The surface this nanobody covers on its target, a RidA family protein from Myxococcia, takes in the N-terminus, a largely nonpolar strand with its flanking loops, and the end of a helix bearing both small and charged side chains.

Target sequence: MQTQYDDWHIAPGLLVGDTLYCSGQIGIGPDGSLSSDPATQFAQAFETVGKILEAAGGGFEDIVEISSFHIDLLDHMETFTKTRAHYIQKPYPAETAVGVAELGIPGALVEIKATAVLQGSQE

Starting nanobody sequence: DVQLQASGGGSVQAGGSLRLSCVASQNLSGFWGIGWYRQVPGSQRERVALIFMGQEGYAGSVEGRFTISRDNAKNSIYLQMNNLKPEDSAVYYCRAAFDDDYWGQGTQVTVSS

Here is the predicted structure of the unmutated complex.
Amino acid sequence: MQTQYDDWHIAPGLLVGDTLYCSGQIGIGPDGSLSSDPATQFAQAFETVGKILEAAGGGFEDIVEISSFHIDLLDHMETFTKTRAHYIQKPYPAETAVGVAELGIPGALVEIKATAVLQGSQE
Amino acid sequence: DVQLQASGGGSVQAGGSLRLSCVASQNLSGFWGIGWYRQVPGSQRERVALIFMGQEGYAGSVEGRFTISRDNAKNSIYLQMNNLKPEDSAVYYCRAAFDDDYWGQGTQVTVSS
Repeated sequence: MQTQYDDWHIAPGLLVGDTLYCSGQIGIGPDGSLSSDPATQFAQAFETVGKILEAAGGGFEDIVEISSFHIDLLDHMETFTKTRAHYIQKPYPAETAVGVAELGIPGALVEIKATAVLQGSQE
Repeated sequence: DVQLQASGGGSVQAGGSLRLSCVASQNLSGFWGIGWYRQVPGSQRERVALIFMGQEGYAGSVEGRFTISRDNAKNSIYLQMNNLKPEDSAVYYCRAAFDDDYWGQGTQVTVSS
């Protein structure tokens, strides 16, 4: 994450008041590699969103909006839906999922962008 | 495993100041979220001040009165609390987060009228 911030001039997340804007996350694992298995990529993308949320003092339950951008969405929809269910529980956020022609890293199958509202926003 | 030691709490009259310190057992430069939370009995912990990926943020109730800072050479984070009010009375906890959450043991701040 430090390298992304310094080299690409993109923060992994930005907290404005109680609203957290997560940058889009792809499924790069802890070892810096991108799995050829779609389920593994999808899970790793959600794991990284979770780390950003935790660093700001929140969790997945604070997400109010999630957008996902996919390579070959229709081929992977069932796998993505199953993976997403492990992370996103009731109450569900607003959601968009769309297919795109390419993502910014070769081999990436999904990029996930979330917006969260952390506790304490109404005080 | 990171251990955090909070200190600097105490009793002070309204309008006064306190400076809280939190010393970590290791370098904090790799942590994405470093900050201070507070809790009164019977309530959830609330975020007071946070350095999140280099950006400072404050709860509205303390903005302009509290200042968070860090000293990476001393593995420390600080909370300067000015113009204290009775409603600022709470146990203050420091927090450092990256993959896991690490919390200090807390330090009591009591502001009397």

Every structure and outcome here comes from computation, with no assay behind it. Residues are numbered sequentially along each chain, not by an antibody scheme. Each candidate is built on and compared with the best design so far, called the reference.

Is Phe52→Leu, in CDR2, likely to hurt the interaction with the target?

Result: No, it is predicted to help, and this candidate becomes the reference. The starting nanobody has no reliable placement, whereas Leu52 rests against the target's Gly13, Ala55 and Ala56. Leucine may fit these small residues better than a broad, rigid ring does.

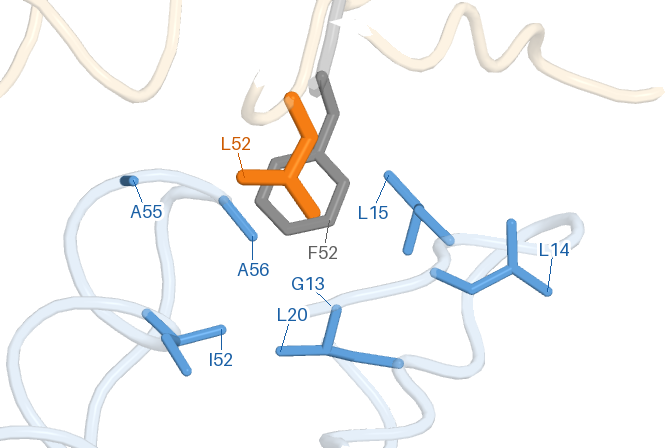
Phe52→Leu, with the old side chain gray, the new one orange, and target residues including Gly13, Ala55 and Ala56 blue. Dashes in these pictures mark polar contacts in a single prediction; the text counts only contacts that most of the models share.

Should Gly33→Leu, in CDR1, go into the next round?

Result: No; it is predicted to undermine binding severely. Gly33 only grazes target Ala55, and with leucine there the nanobody has no dependable position. The space is probably too tight for so long a side chain.

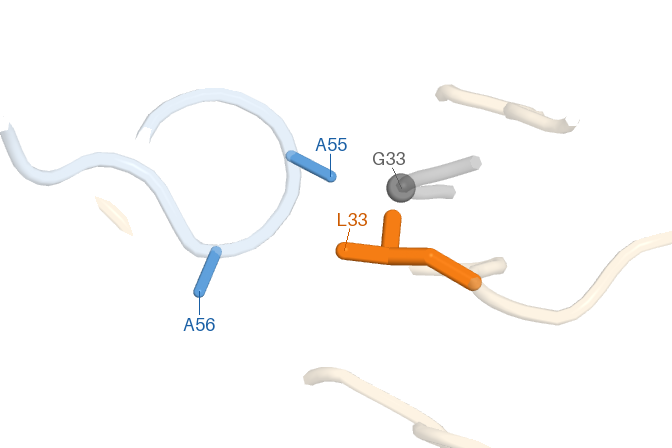
Gly33→Leu beside target Ala55 and Ala56.

Is the candidate combining Leu52→Asn and Gly57→Asn in CDR2 with Asp99→Gly in CDR3 a predicted gain, loss or neutral change?

Result: A large predicted loss, leaving no convincing complex. In the reference, Leu52 makes nonpolar contacts, Gly57 brushes target Leu15, and Asp99 forms a salt bridge with target Lys51. Making position 52 polar or removing the bridge could each be costly, but this candidate cannot separate the three substitutions.

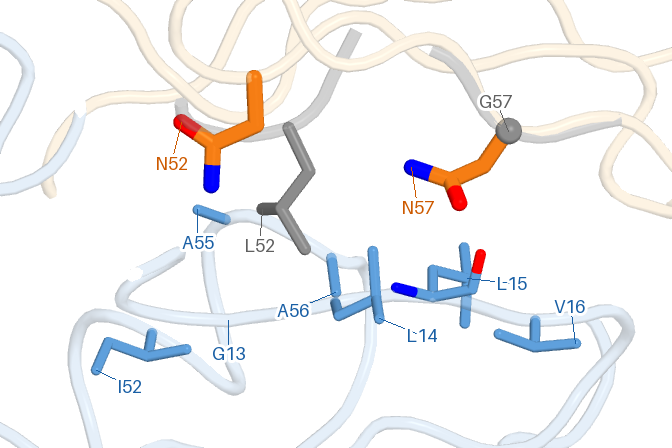
Leu52→Asn and Gly57→Asn, overlaid on the reference pose near target Leu15, Ala55 and Ala56.

Does Ala97→Trp, in CDR3, strengthen or weaken the modelled complex?

Result: It weakens it greatly in the prediction. Ala97 lightly touches target Glu54 and Ala55, while the tryptophan candidate cannot be placed with confidence. Its large ring probably crowds the end of the helix.

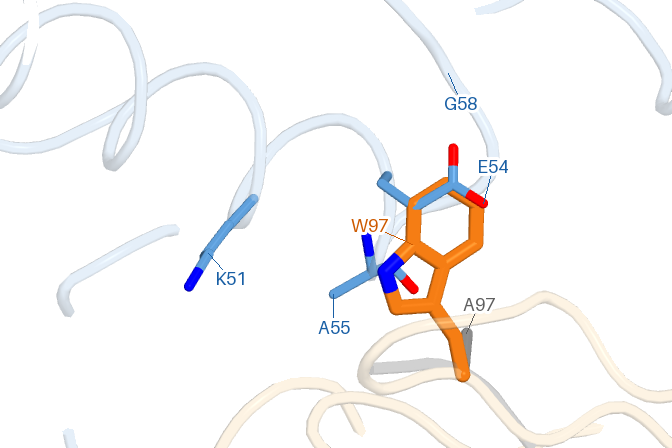
Ala97→Trp, overlaid on the reference pose near target Lys51, Glu54 and Ala55.

Is Asp101→Phe, in CDR3, neutral as far as predicted binding goes?

Result: No, it is computed to be highly detrimental. Asp101 just reaches target Glu54, so removing its negative charge might seem useful, yet phenylalanine leaves the docking uncertain. An aromatic ring may be too bulky or too nonpolar for this charged edge.

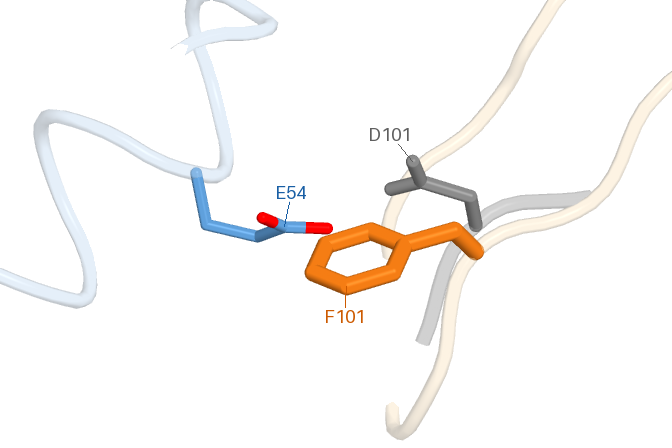
Asp101→Phe, overlaid on the reference pose beside target Glu54.

Would Phe98→Gly, in CDR3, be expected to hurt the interaction?

Result: Yes, predicted binding falls. Phe98 has only a glancing contact with target Glu54, which hardly explains why the candidate lacks a settled placement. Glycine may make the loop too flexible.

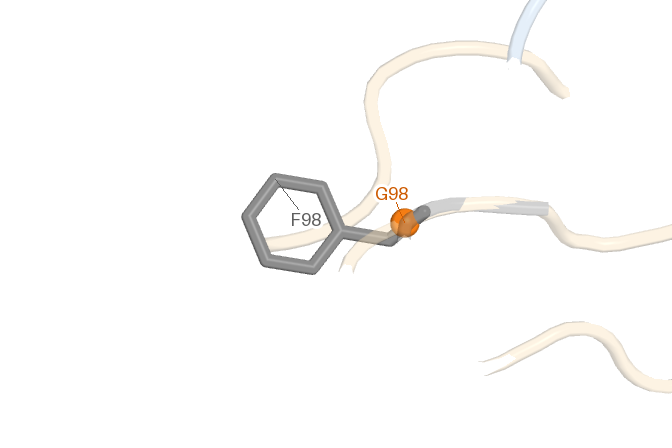
Phe98→Gly, with no target residue near enough to be drawn.

Should Met53→Phe, in CDR2, be carried forward?

Result: Yes; it boosts predicted binding and joins Leu52 in the reference. Phe53 keeps methionine's contacts with target Met1, Pro12 and Ile52 and adds Gly13. The ring seems to fill this nonpolar patch better, even though the binder's Trp32 loses its contact with target Ile52, and the binder's Leu52 its contact with Gly13.

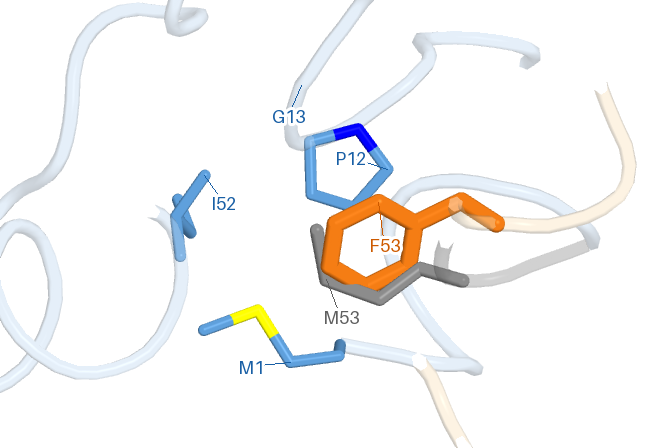
Met53→Phe among target Met1, Pro12, Gly13 and Ile52.

Does Ala97→Ile, in CDR3, count as a gain, a loss or neutral?

Result: A large predicted loss. Alanine's light contact with target Glu54 and Ala55 again gives way to an unresolved complex. Since isoleucine and tryptophan both fare badly, the position appears to have room only for a small residue.

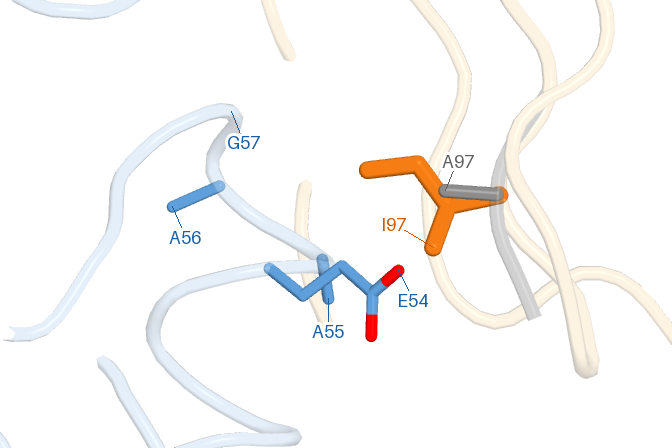
Ala97→Ile, overlaid on the reference pose near target Glu54, Ala55 and Ala56.

Is Leu52→Ile, in CDR2, predicted to strengthen or weaken the complex?

Result: It weakens the modelled complex. The isoleucine keeps target Ala56 and reaches Leu15 but gives up Ala55, which the binder's Phe53 now touches. The two side chains are isomers, so shape is the likely cause: branching nearer the backbone may sit less well against the helix.

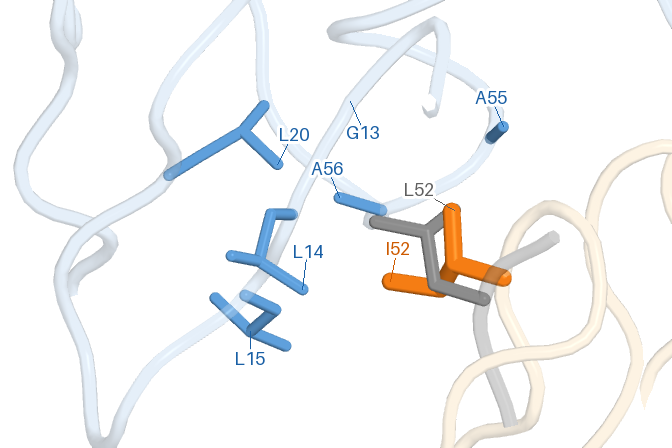
The binder's Leu52→Ile near target Leu15, Ala55 and Ala56.

Is Phe53→Asp, in CDR2, a neutral change?

Result: No, it is predicted to be very damaging. The ring that lies against target Met1, Pro12, Gly13 and Ile52 is gone, and no trustworthy arrangement emerges. A short, charged side chain would probably leave this patch unfilled and be costly to bury.

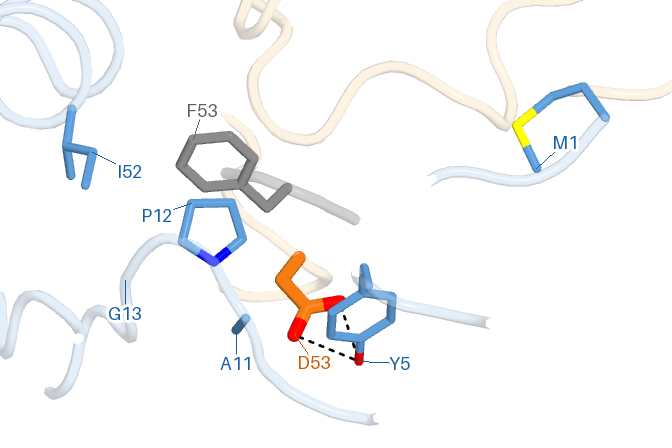
Phe53→Asp among target Met1, Pro12, Gly13 and Ile52.

Is Tyr58→Gln, in CDR2, likely to harm the interaction?

Result: No, predicted binding stays about the same, and the reference keeps tyrosine. Tyr58 has no consistent target contact, and Gln58 merely skims target Gly17. A close approach of like charges, binder Asp101 and target Glu54, also disappears without evident benefit.

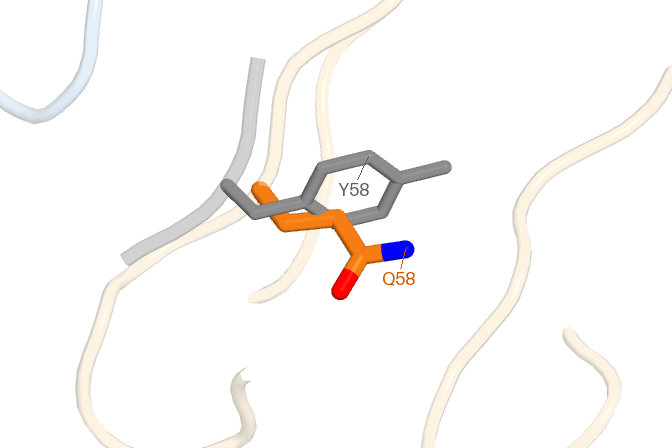
Tyr58→Gln, with no target residue within drawing distance.

Does Glu56→Asp, in CDR2, belong in the next round?

Result: It is optional, as predicted binding seems unaffected, and Glu56 stays. Neither residue steadily engages the target, so shortening the side chain while keeping its charge presumably matters little.

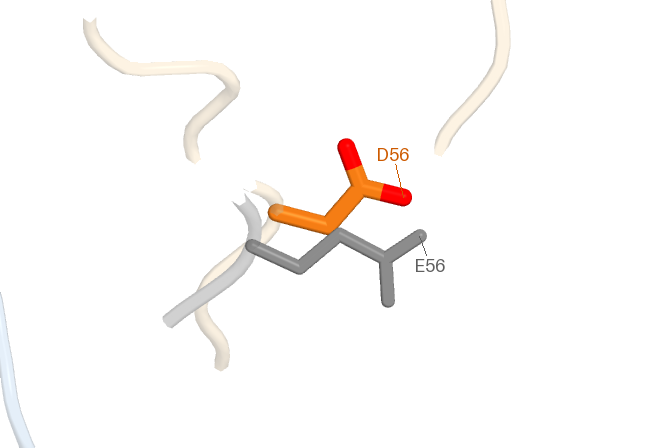
Glu56→Asp, with no target residue close enough to show.

How should Gly33→Val, in CDR1, be labelled: gain, loss or neutral?

Result: Neutral in the prediction, so Gly33 remains. Valine turns a faint touch on target Ala55 into fuller packing, and binder Asp101 no longer sits close to the like charge of target Glu54, but there is no net advantage. The site apparently accommodates valine, though not the longer leucine.

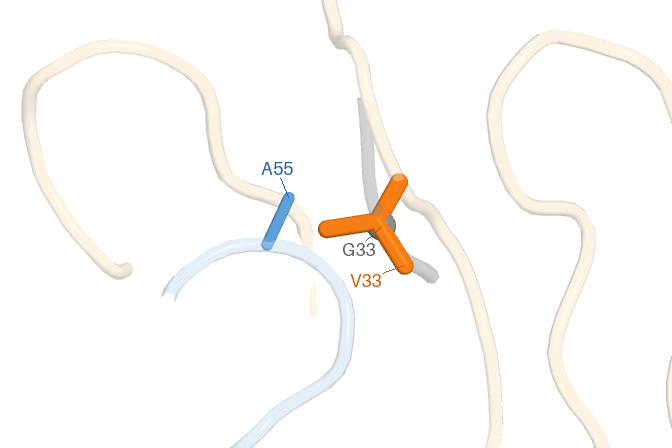
Gly33→Val beside target Ala55.

Does Gly57→Asn on its own, in CDR2, strengthen or weaken the computed complex?

Result: It is predicted to strengthen it, and Asn57 enters the reference. Gly57 has no lasting target contact at this stage, whereas asparagine hydrogen-bonds to the backbone of target Leu15 and Gly17 and lies against Leu15. An amide can both donate and accept hydrogen bonds, which likely suits this accessible backbone. The earlier triple substitution therefore probably suffered from its changes at 52 or 99, although it also lacked Phe53.

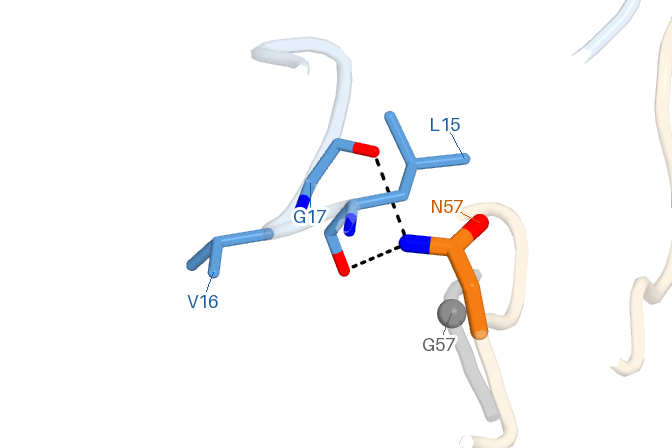
Gly57→Asn alongside target Leu15, Val16 and Gly17.

Are Leu52→Val and Gln55→Met in CDR2, together with Asp99→Trp in CDR3, likely to hurt the interaction?

Result: Yes, predicted binding drops sharply. Val52 keeps target Ala56 but loses Ala55, and Met55 trades a hydrogen bond to target Tyr5 for contact with Leu14. Trp99 spreads over target Met1, Pro30, Thr48 and Lys51 and makes a backbone hydrogen bond to Lys51, but the salt bridge is gone.

Elsewhere, the binder's Trp32 and Phe53 gain contacts, while its Arg47 loses packing with target Leu15, its Asn57 the hydrogen bond to that residue, and its Leu50 contact with target Ala56. The new packing apparently fails to repay these losses, though no single substitution can be blamed.

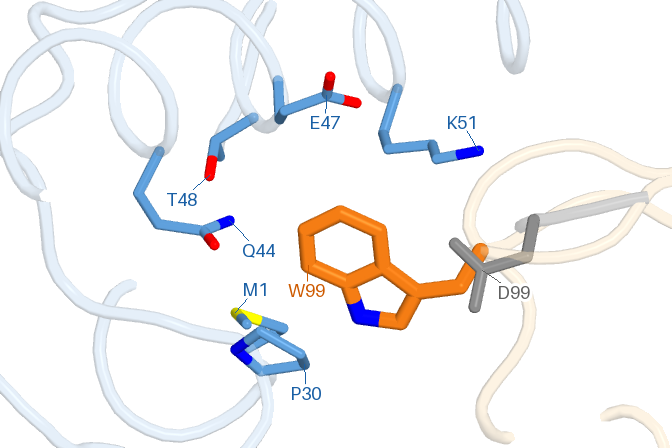
Asp99→Trp near target Met1, Pro30, Thr48 and Lys51.

Should Ile34→Leu in CDR1, Gln55→Asn in CDR2 and Asp101→Ala in CDR3 go forward together?

Result: Yes; they improve predicted binding, and the candidate becomes the reference. Position 34 makes no regular target contact with either side chain. Asn55 keeps the hydrogen bond to target Tyr5 and adds packing against Tyr5 and Leu14. Ala101 still only brushes target Glu54, but carries no charge to repel it. The binder's framework Glu46 also gains contact with target Ser121, and its Phe53 with Tyr5. Closer packing and reduced repulsion are both plausible reasons, but neither is tested alone.

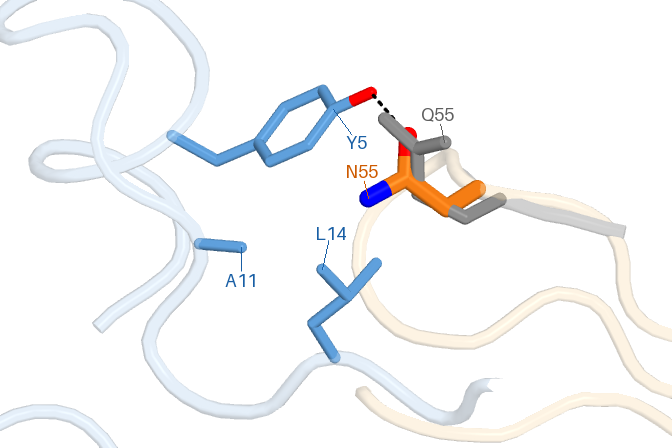
Gln55→Asn near target Tyr5, Ala11 and Leu14.

This last candidate is the best overall, predicted to bind far better than the start and with a confidently modelled interface. It carries Ile34→Leu, Phe52→Leu, Met53→Phe, Gln55→Asn, Gly57→Asn and Asp101→Ala.

Final nanobody sequence: DVQLQASGGGSVQAGGSLRLSCVASQNLSGFWGLGWYRQVPGSQRERVALILFGNENYAGSVEGRFTISRDNAKNSIYLQMNNLKPEDSAVYYCRAAFDDAYWGQGTQVTVSS

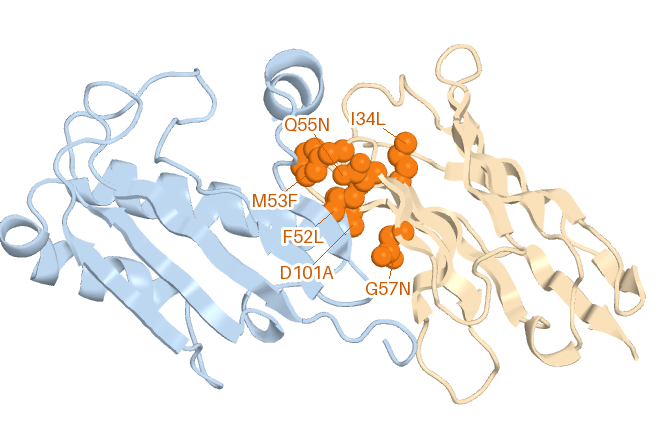
The whole final complex, with the target pale blue, the binder pale orange, and side chains that differ from the start as orange spheres.

What does this target want from a binder?

The predictions favor a nonpolar core built on CDR2: leucine at 52 against target Ala55 and Ala56, and phenylalanine at 53 among target Met1, Tyr5, Pro12, Gly13 and Ile52. The binder's Trp32 and Leu50 extend this packing. Around it they favor amides, with asparagine at 57 bonding to the target backbone and asparagine at 55, tested only in combination, bonding to target Tyr5. Salt bridges from binder Arg47, Arg95 and Asp99 to target Asp18, Glu54 and Lys51, respectively, add a charged rim, though none is probed separately.

The predictions also favor keeping binder position 33 no larger than valine, alanine at 97, and a small residue at 101. They argue against aspartate at 53, glycine in place of Phe98, and phenylalanine or β-branched residues at 52.